# Mutating a minibinder against a Flavobacteriales sorting domain protein

The target is a secretion system C-terminal sorting domain-containing protein from Flavobacteriales.

Target sequence: MLKKLLIVCLFSSLINPLKATIHEILVWNGYFQFMPNELPSVLLGDTIQWLPLDAPTMVHTITSTNIPSGAMPFDQIWQAPADTFFQYIPTHVGFYEYECTPHVNYNMVGSFTVNGTPGVEEVSLELSDLVYPNPASNSLSFKSNFMNYDFKIFDLNGSLVMNGISSNNIDISDLRSGVYHLILIMDKPKKIRLIII

Starting binder sequence: SKAAIKKFKEMQNRMNDLVLEKSSYKQQLDAAEAAGDDPELEEELEELMEETLDKVYEAMDAKEEFAKENGMTFDDIGEANQ

Predicted complex (target, then binder):
Amino acid sequence: MLKKLLIVCLFSSLINPLKATIHEILVWNGYFQFMPNELPSVLLGDTIQWLPLDAPTMVHTITSTNIPSGAMPFDQIWQAPADTFFQYIPTHVGFYEYECTPHVNYNMVGSFTVNGTPGVEEVSLELSDLVYPNPASNSLSFKSNFMNYDFKIFDLNGSLVMNGISSNNIDISDLRSGVYHLILIMDKPKKIRLIII
Amino acid sequence: SKAAIKKFKEMQNRMNDLVLEKSSYKQQLDAAEAAGDDPELEEELEELMEETLDKVYEAMDAKEEFAKENGMTFDDIGEANQ
Repeated sequence: MLKKLLIVCLFSSLINPLKATIHEILVWNGYFQFMPNELPSVLLGDTIQWLPLDAPTMVHTITSTNIPSGAMPFDQIWQAPADTFFQYIPTHVGFYEYECTPHVNYNMVGSFTVNGTPGVEEVSLELSDLVYPNPASNSLSFKSNFMNYDFKIFDLNGSLVMNGISSNNIDISDLRSGVYHLILIMDKPKKIRLIII
Repeated sequence: SKAAIKKFKEMQNRMNDLVLEKSSYKQQLDAAEAAGDDPELEEELEELMEETLDKVYEAMDAKEEFAKENGMTFDDIGEANQ
């Protein structure tokens, strides 16, 4: 009787919407650990959140070391109660490494792998003129609204064949004739079919 | 000692598994809350998360006690973290 009543009350208070896809990493200050120290499957747009397992008693940091080209570096101090909250939203696919710089000699290190969002497709048909010319031969251009973003070009086997920063003059002369997928990394990734002749 | 470092590392592996288990229940809970059609599942997931988090703190306390009883230094802890 009493347990069922408490359960009903708890469900009422949990109706509030929450941001999905937060990956929590617990920081164990006393024993120099990020837990988990490896996150293998983070998606673009997910949040990485560090939380204290214990109260800090010494100076720590959460400091990026090797991250994908163009990704925003981070260097968060973790020393006082106000420091024990840090979030990072990755905008680039790839492997991210970080450390506690004062305690790297105690192997206080971590990593996470960011994968592309599943089901990011088909938007490019409405944006077929996002790049021009298409078909292309030696170069392509992004429209001005789509400049200064990371882009990736994949062959039909899913292999990465080129990446860079979108601009009005991208040299594609080294790419063989064929059909490719171009992904423009924005807050909502855009995918187009690129034809090279 | 080498035996203490090895045991401390094994205890860490157990603790990491518990943290991953808790994270899995949180992801399932977030999905269930978004769907909003199974409040009994939401309750079960909340209970599993709480139980698993309690096990994480128990594992933490056990590792801290083990380190104190074995006189483990920061260098010993750092070696175990590899």

All structures and outcomes here are computed rather than measured, so real binding may differ.

1. The template, meaning the best design so far, is initially the starting binder. Tyr57, in its second helix, rests against the target's Leu53. Does predicted binding go up, go down or stay flat after Tyr57→Arg? It stays about flat. Arg57 finds no lasting partner, and the binder shifts, losing the contact between its Gln12 and the target's Gln33. The tyrosine's contact appears dispensable, and the template is unchanged.

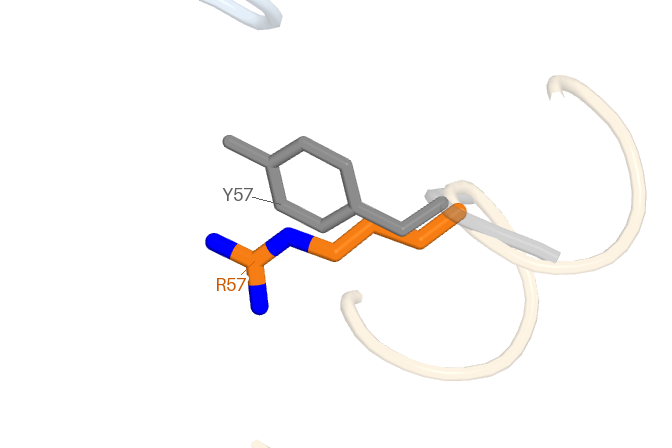
Tyr57→Arg, with the old side chain gray and the new one orange; target residues, blue in these close-ups, are too distant to appear here. These views use one predicted model apiece and draw its polar contacts as dashes; the text counts only contacts that most of the models share.

2. Asn16, in the binder's first helix, only grazes the target's Met35 and Asn37. Is the Asn16→Gln variant expected to bind better or worse than the template? Neither; it is about the same. The longer amide reaches the target's Pro36 and hydrogen bonds to Asn37 and its backbone. Meanwhile the target's Gln33 trades a hydrogen bond with binder Asn81 for one with binder Gln12. Gains and losses may cancel, and the mutation is not kept.

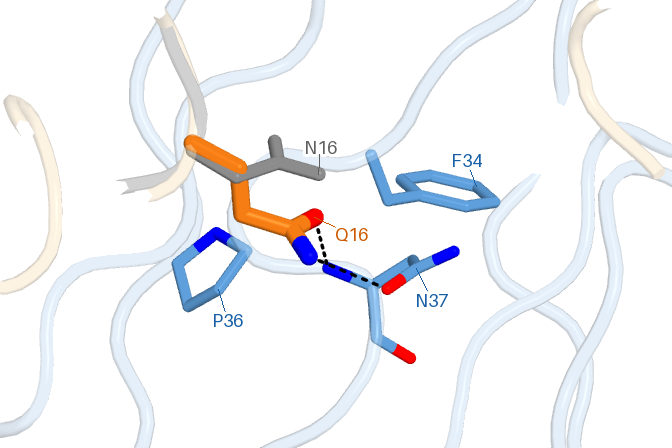
Asn16→Gln beside the target's Phe34, Pro36 and Asn37.

3. Gly78, in the binder's third helix, hydrogen bonds through its backbone to the target's Asn107. Does Gly78→Ile weaken the predicted interaction? Yes, severely. The model can no longer place the binder with confidence, so there are no new contacts to read. Glycine lets a helix approach very closely, and a branched side chain probably has no room against this target loop. Gly78 stays.

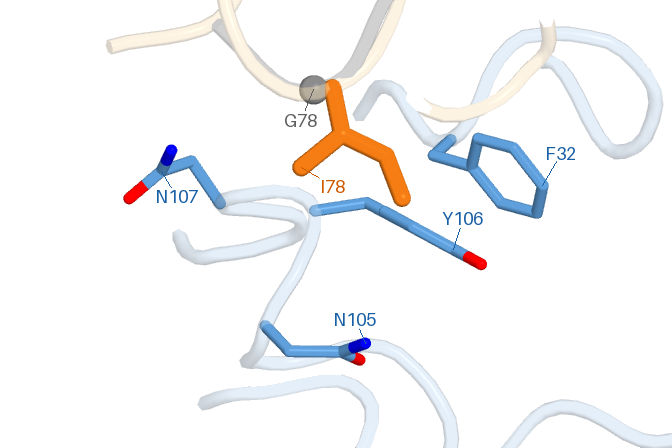
Gly78→Ile laid onto the template's pose, near the target's Phe32, Tyr106 and Asn107.

4. The binder's Ser23, in the first helix, brushes the target's Glu24, while its Phe74, in the third, lies against the target's Phe32 and Tyr106. Is predicted binding up, down or flat after Ser23→Gln + Phe74→Pro? Down, so the pair is dropped. Gln23 meets the target's His23 and hydrogen bonds to the backbone of Glu24. Pro74 keeps Tyr106 but loses Phe32, and the binder moves. Lost aromatic packing or a poorly accommodated glutamine could be responsible, but this design cannot separate them.

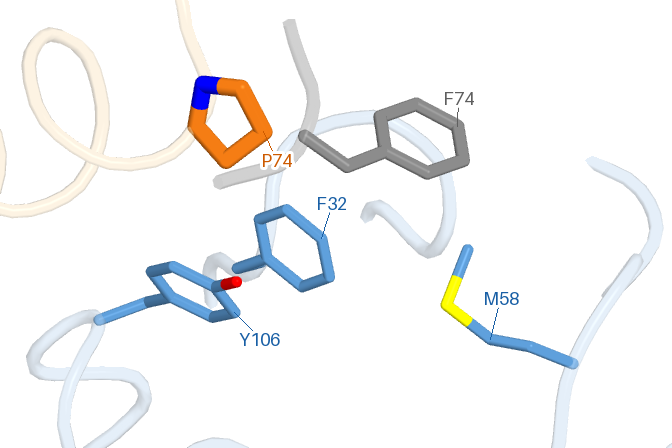
Phe74→Pro with the target's Phe32, Met58 and Tyr106.

5. In the binder's first helix, Gln12 sits against the target's Gln33, and Asp30 just reaches the target's Thr21. Should the Gln12→Ile + Asp30→Ala variant bind better or worse in the model? Far worse, and it is discarded. Ile12 only skims the target's Gln33 and Met35, and Ala30 has no stable partner. The binder shifts and its Asn81 lets go of Gln33, although its Lys26 gains a salt bridge to the target's Glu24. Isoleucine may suit the polar Gln33 poorly, but neither mutation is tested alone.

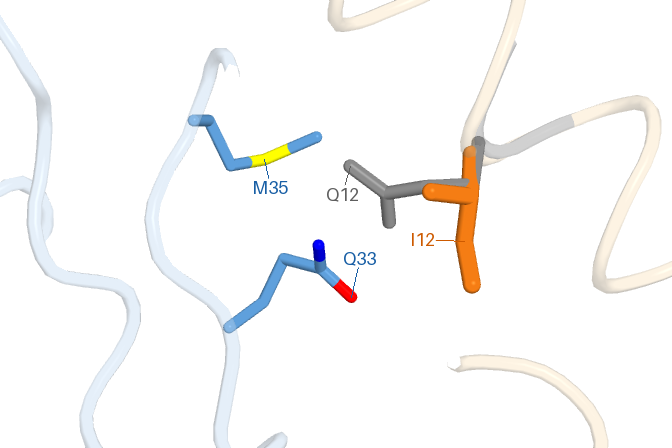
Gln12→Ile next to the target's Gln33 and Met35.

6. Glu40, in the binder's second helix, has no consistent contact with the target. Does Glu40→Ile weaken the modelled interaction? No, it is essentially unaffected. The pose shifts, but Ile40 finds no partner either. A hydrophobic side chain presumably offers little without a surface to bury itself against, and the template stands.

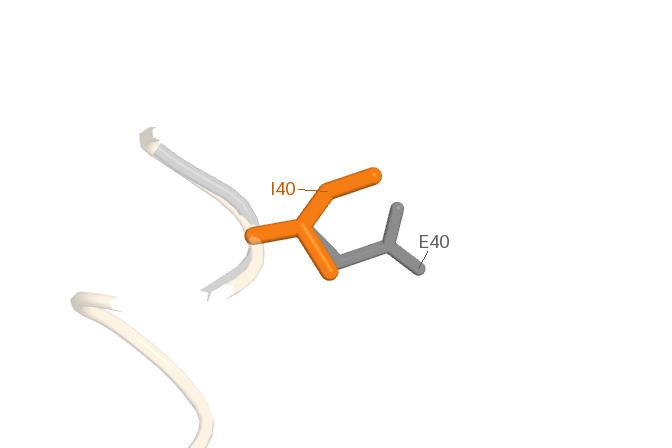
Glu40→Ile, with no target residue near enough to draw.

7. The binder's Val19, in the first helix, touches the target's Met35, and its Ile77, in the third, touches the target's Tyr31. Which way does predicted binding move after Val19→Arg + Ile77→Leu? Sharply down, and neither is kept. No reliable bound arrangement emerges. Placing a charge against a largely nonpolar patch is a plausible cause, though leucine's different shape could also disturb the fit at Tyr31.

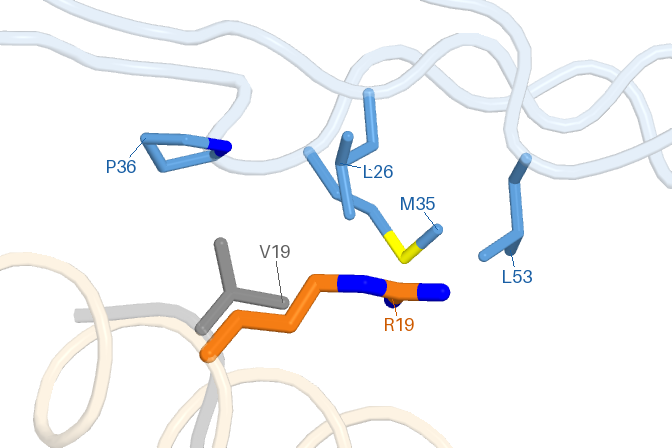
Val19→Arg laid onto the template's pose, among the target's Leu26, Met35, Pro36 and Leu53.

8. Met60, in the binder's second helix, lies against the target's Trp28 and Leu53. If you were choosing a variant to order, would Met60→Lys be expected to bind better or worse than the template? Better, and it becomes the new template. Lys60 keeps both contacts, probably through its hydrocarbon stem. As the binder resettles, its Asn16 reaches the target's Pro36 and hydrogen bonds to Asn37, and its Val19 meets the target's Leu26. The positive charge may also suit the target's nearby Asp54, although no salt bridge is seen.

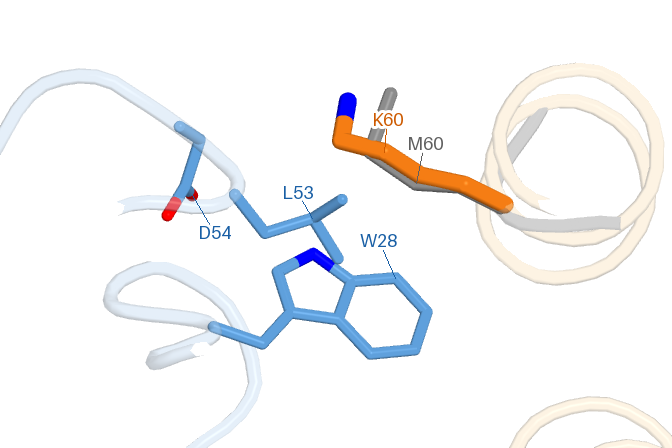
Met60→Lys with the target's Trp28, Leu53 and Asp54.

9. The binder's Phe74 still contacts the target's Phe32 and Tyr106. Does Phe74→Pro on its own weaken the predicted interaction? No, it is essentially unchanged, and Phe74 is retained. The binder shifts, and Pro74 again holds only Tyr106, so the Phe32 contact seems unnecessary here. This casts suspicion on Ser23→Gln in design 4, though the templates differ.

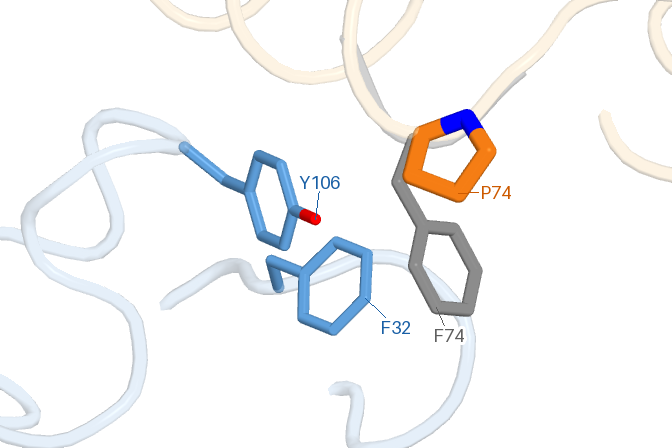
Phe74→Pro beside the target's Phe32 and Tyr106.

10. The binder's Asn16 now touches the target's Pro36 and hydrogen bonds to Asn37. Is computed binding up, down or flat after Asn16→Tyr? Down by a wide margin, so the template stays. Tyr16 makes only glancing contact with the target's Met35 and Asn37. In the altered pose, binder Gln12 loses the target's Gln33, and binder Val19 loses the target's Leu26 and Pro36. Since glutamine is tolerated here, the bulky, rigid ring probably pushes the helix out of place.

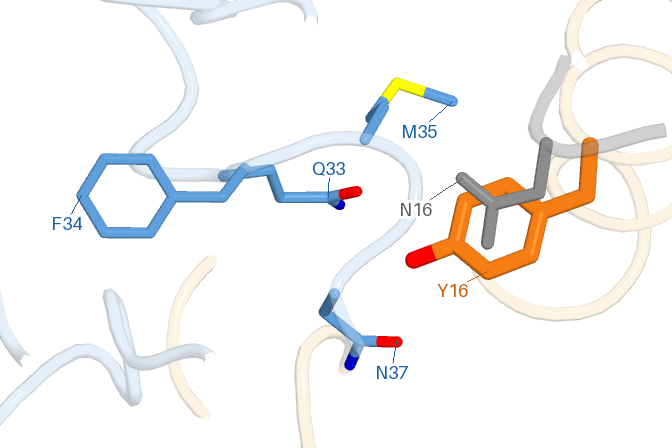
Asn16→Tyr near the target's Gln33, Phe34, Met35 and Asn37.

11. The binder's Leu20, in the first helix, rests on the target's Pro36. Its Glu64, in the second, contacts the target's Trp28 and Tyr31 and hydrogen bonds to Trp28. Is the Leu20→Lys + Glu64→Met variant predicted to bind better or worse? Worse, and it is set aside. Both new side chains touch the same partners in a shifted pose, but Met64 lacks the hydrogen bond. That loss is a reasonable explanation, though lysine may also cover Pro36 less well than leucine.

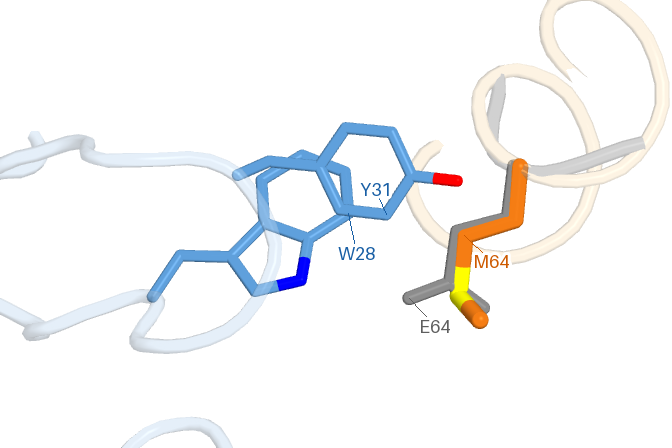
Glu64→Met against the target's Trp28 and Tyr31.

12. Glu21, in the binder's first helix, has no regular partner on the target. Does Glu21→Gln weaken the computed interaction? No, it hardly changes, and the mutation is not adopted. Gln21 is also unpaired, which probably explains why removing the charge matters little. The binder drifts, taking its Val19 off the target's Leu26 and bringing its Glu64 near the target's similarly charged Asp54.

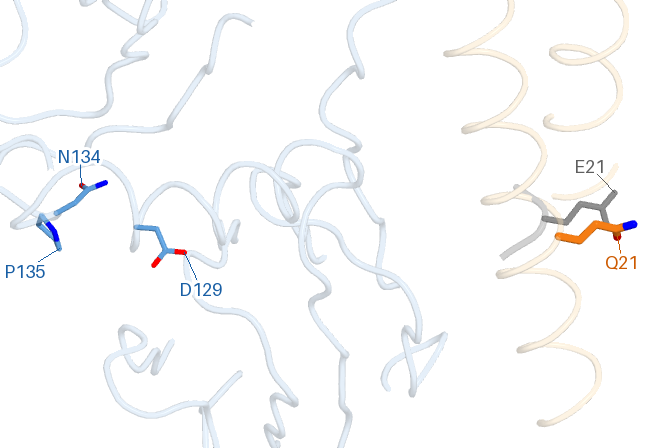
Glu21→Gln with the target's Asp129, Asn134 and Pro135.

13. The binder's Val19 contacts the target's Leu26, Met35 and Pro36. Does predicted binding rise, fall or hold after Val19→Trp? It rises, and this design becomes the template. Trp19 lies against the target's Glu24, Leu26 and Met35 and hydrogen bonds to the backbone of Glu24. The indole likely covers more nonpolar surface while its NH pairs with the edge of a strand. That seems to outweigh the costs of the shift: binder Asn16 and Leu20 loosen from the target's Pro36, the hydrogen bond to Asn37 goes, and binder Glu64 approaches the target's Asp54.

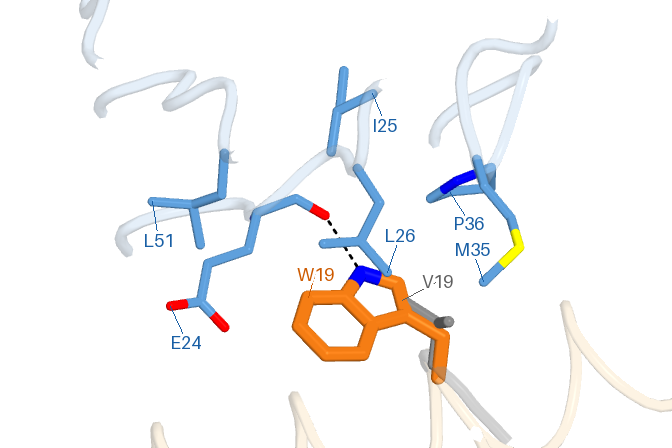
Val19→Trp among the target's Glu24, Leu26, Met35, Pro36 and Leu51.

14. Gln28, in the binder's first helix, makes no persistent target contact. Would the Gln28→Ala variant be expected to bind better or worse than the template? Neither; it is about level and is not kept. Ala28 grazes the target's Pro135 and Ile195. With the pose changed, binder Glu21 meets the target's Val179, and binder Ser24 hydrogen bonds to the target's Arg193. These contacts with the target's C-terminal region bring no evident benefit and may be incidental.

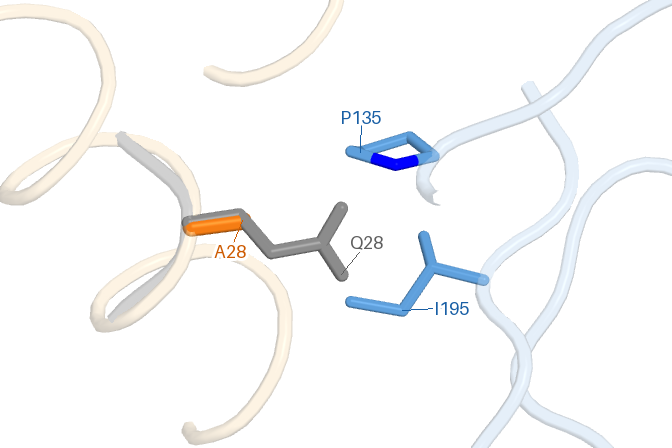
Gln28→Ala near the target's Pro135 and Ile195.

15. The binder's Asn16 now only brushes the target's Met35 and Pro36, while its Lys63, in the second helix, leans on the target's Trp28. Does Asn16→Gln + Lys63→Ala weaken the predicted interaction? No, it tightens, and the template takes both mutations. Gln16 settles against Met35 and Pro36, and Ala63 still touches Trp28. Binder Phe8 gains Trp28, Leu20 regains Pro36, and Trp19 exchanges the target's Met35 for Leu51, while Gln12 loses its packing against the target's Gln33. Glutamine may supply reach and alanine may free space around Trp28. Neither can take the credit alone, since Asn16→Gln was neutral on an earlier template and Lys63→Ala is never isolated.

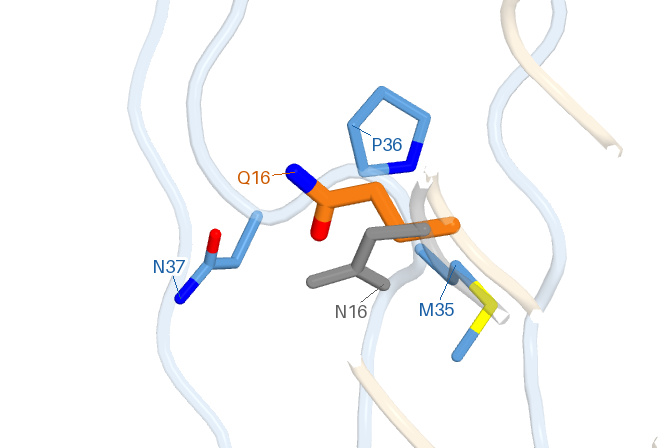
Asn16→Gln with the target's Met35, Pro36 and Asn37.

16. Gln82, the binder's terminal loop residue, touches the target's Asn107. Is predicted binding up, down or flat after Gln82→Asn? About flat, so Gln82 remains. The shorter amide keeps the same contact. Elsewhere, binder Gln28 leaves the target's Phe11, and binder Glu44 loses a salt bridge to the target's Lys3, suggesting that these N-terminal target contacts contribute little.

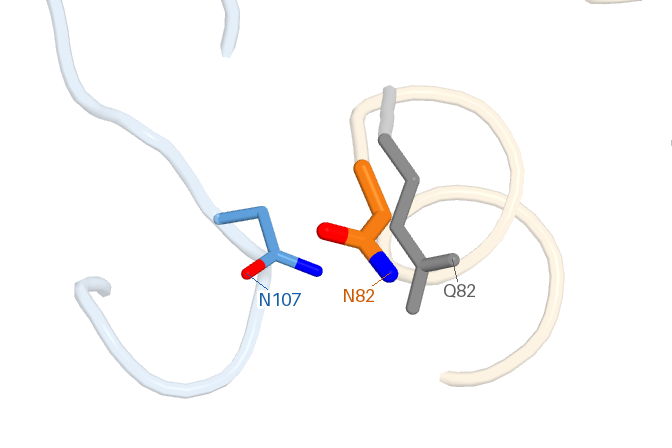
Gln82→Asn beside the target's Asn107.

The best overall is design 15, carrying Asn16→Gln + Val19→Trp + Met60→Lys + Lys63→Ala. It is predicted to bind far better than the starting binder, with a confidently modelled interface.

Final binder sequence: SKAAIKKFKEMQNRMQDLWLEKSSYKQQLDAAEAAGDDPELEEELEELMEETLDKVYEAKDAAEEFAKENGMTFDDIGEANQ

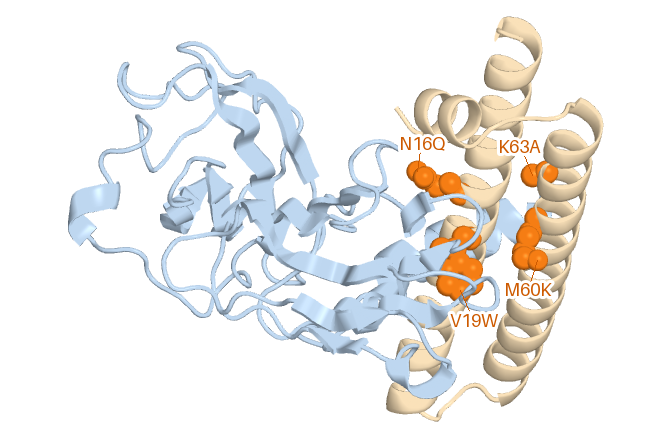
The final complex, with the target pale blue, the binder pale orange and side chains that differ from the start as orange spheres.

What does this target want from a binder? Along the first helix, the predictions favor tryptophan at binder position 19, covering the target's Leu26 and Leu51 and hydrogen bonding to the backbone of Glu24. They favor a modest amide at 16, beside the target's Met35 and Pro36. The best design also keeps Gln12 bonded to the target's Gln33 and Leu20 against Pro36.

The target's Trp28 and Tyr31 form a hub, surrounded by binder Phe8, Met15, Ala63, Glu64, Ala67 and Ile77, with Glu64 supplying a hydrogen bond. The predictions favor lysine over methionine at binder position 60, beside the target's Leu53, and accept a small residue at 63. In the third helix they favor keeping Gly78 close to the target's Asn107, while Asn81 bonds to the backbone of the target's Tyr31, Phe32 and Tyr106.

The clearest things to avoid are isoleucine at binder position 78 and tyrosine at 16. Arginine at 19, isoleucine at 12 and methionine at 64 are suspect, but each appears only alongside another mutation. The single mutations tried at 21, 28, 40, 57, 74 and 82 leave predicted binding about where it was.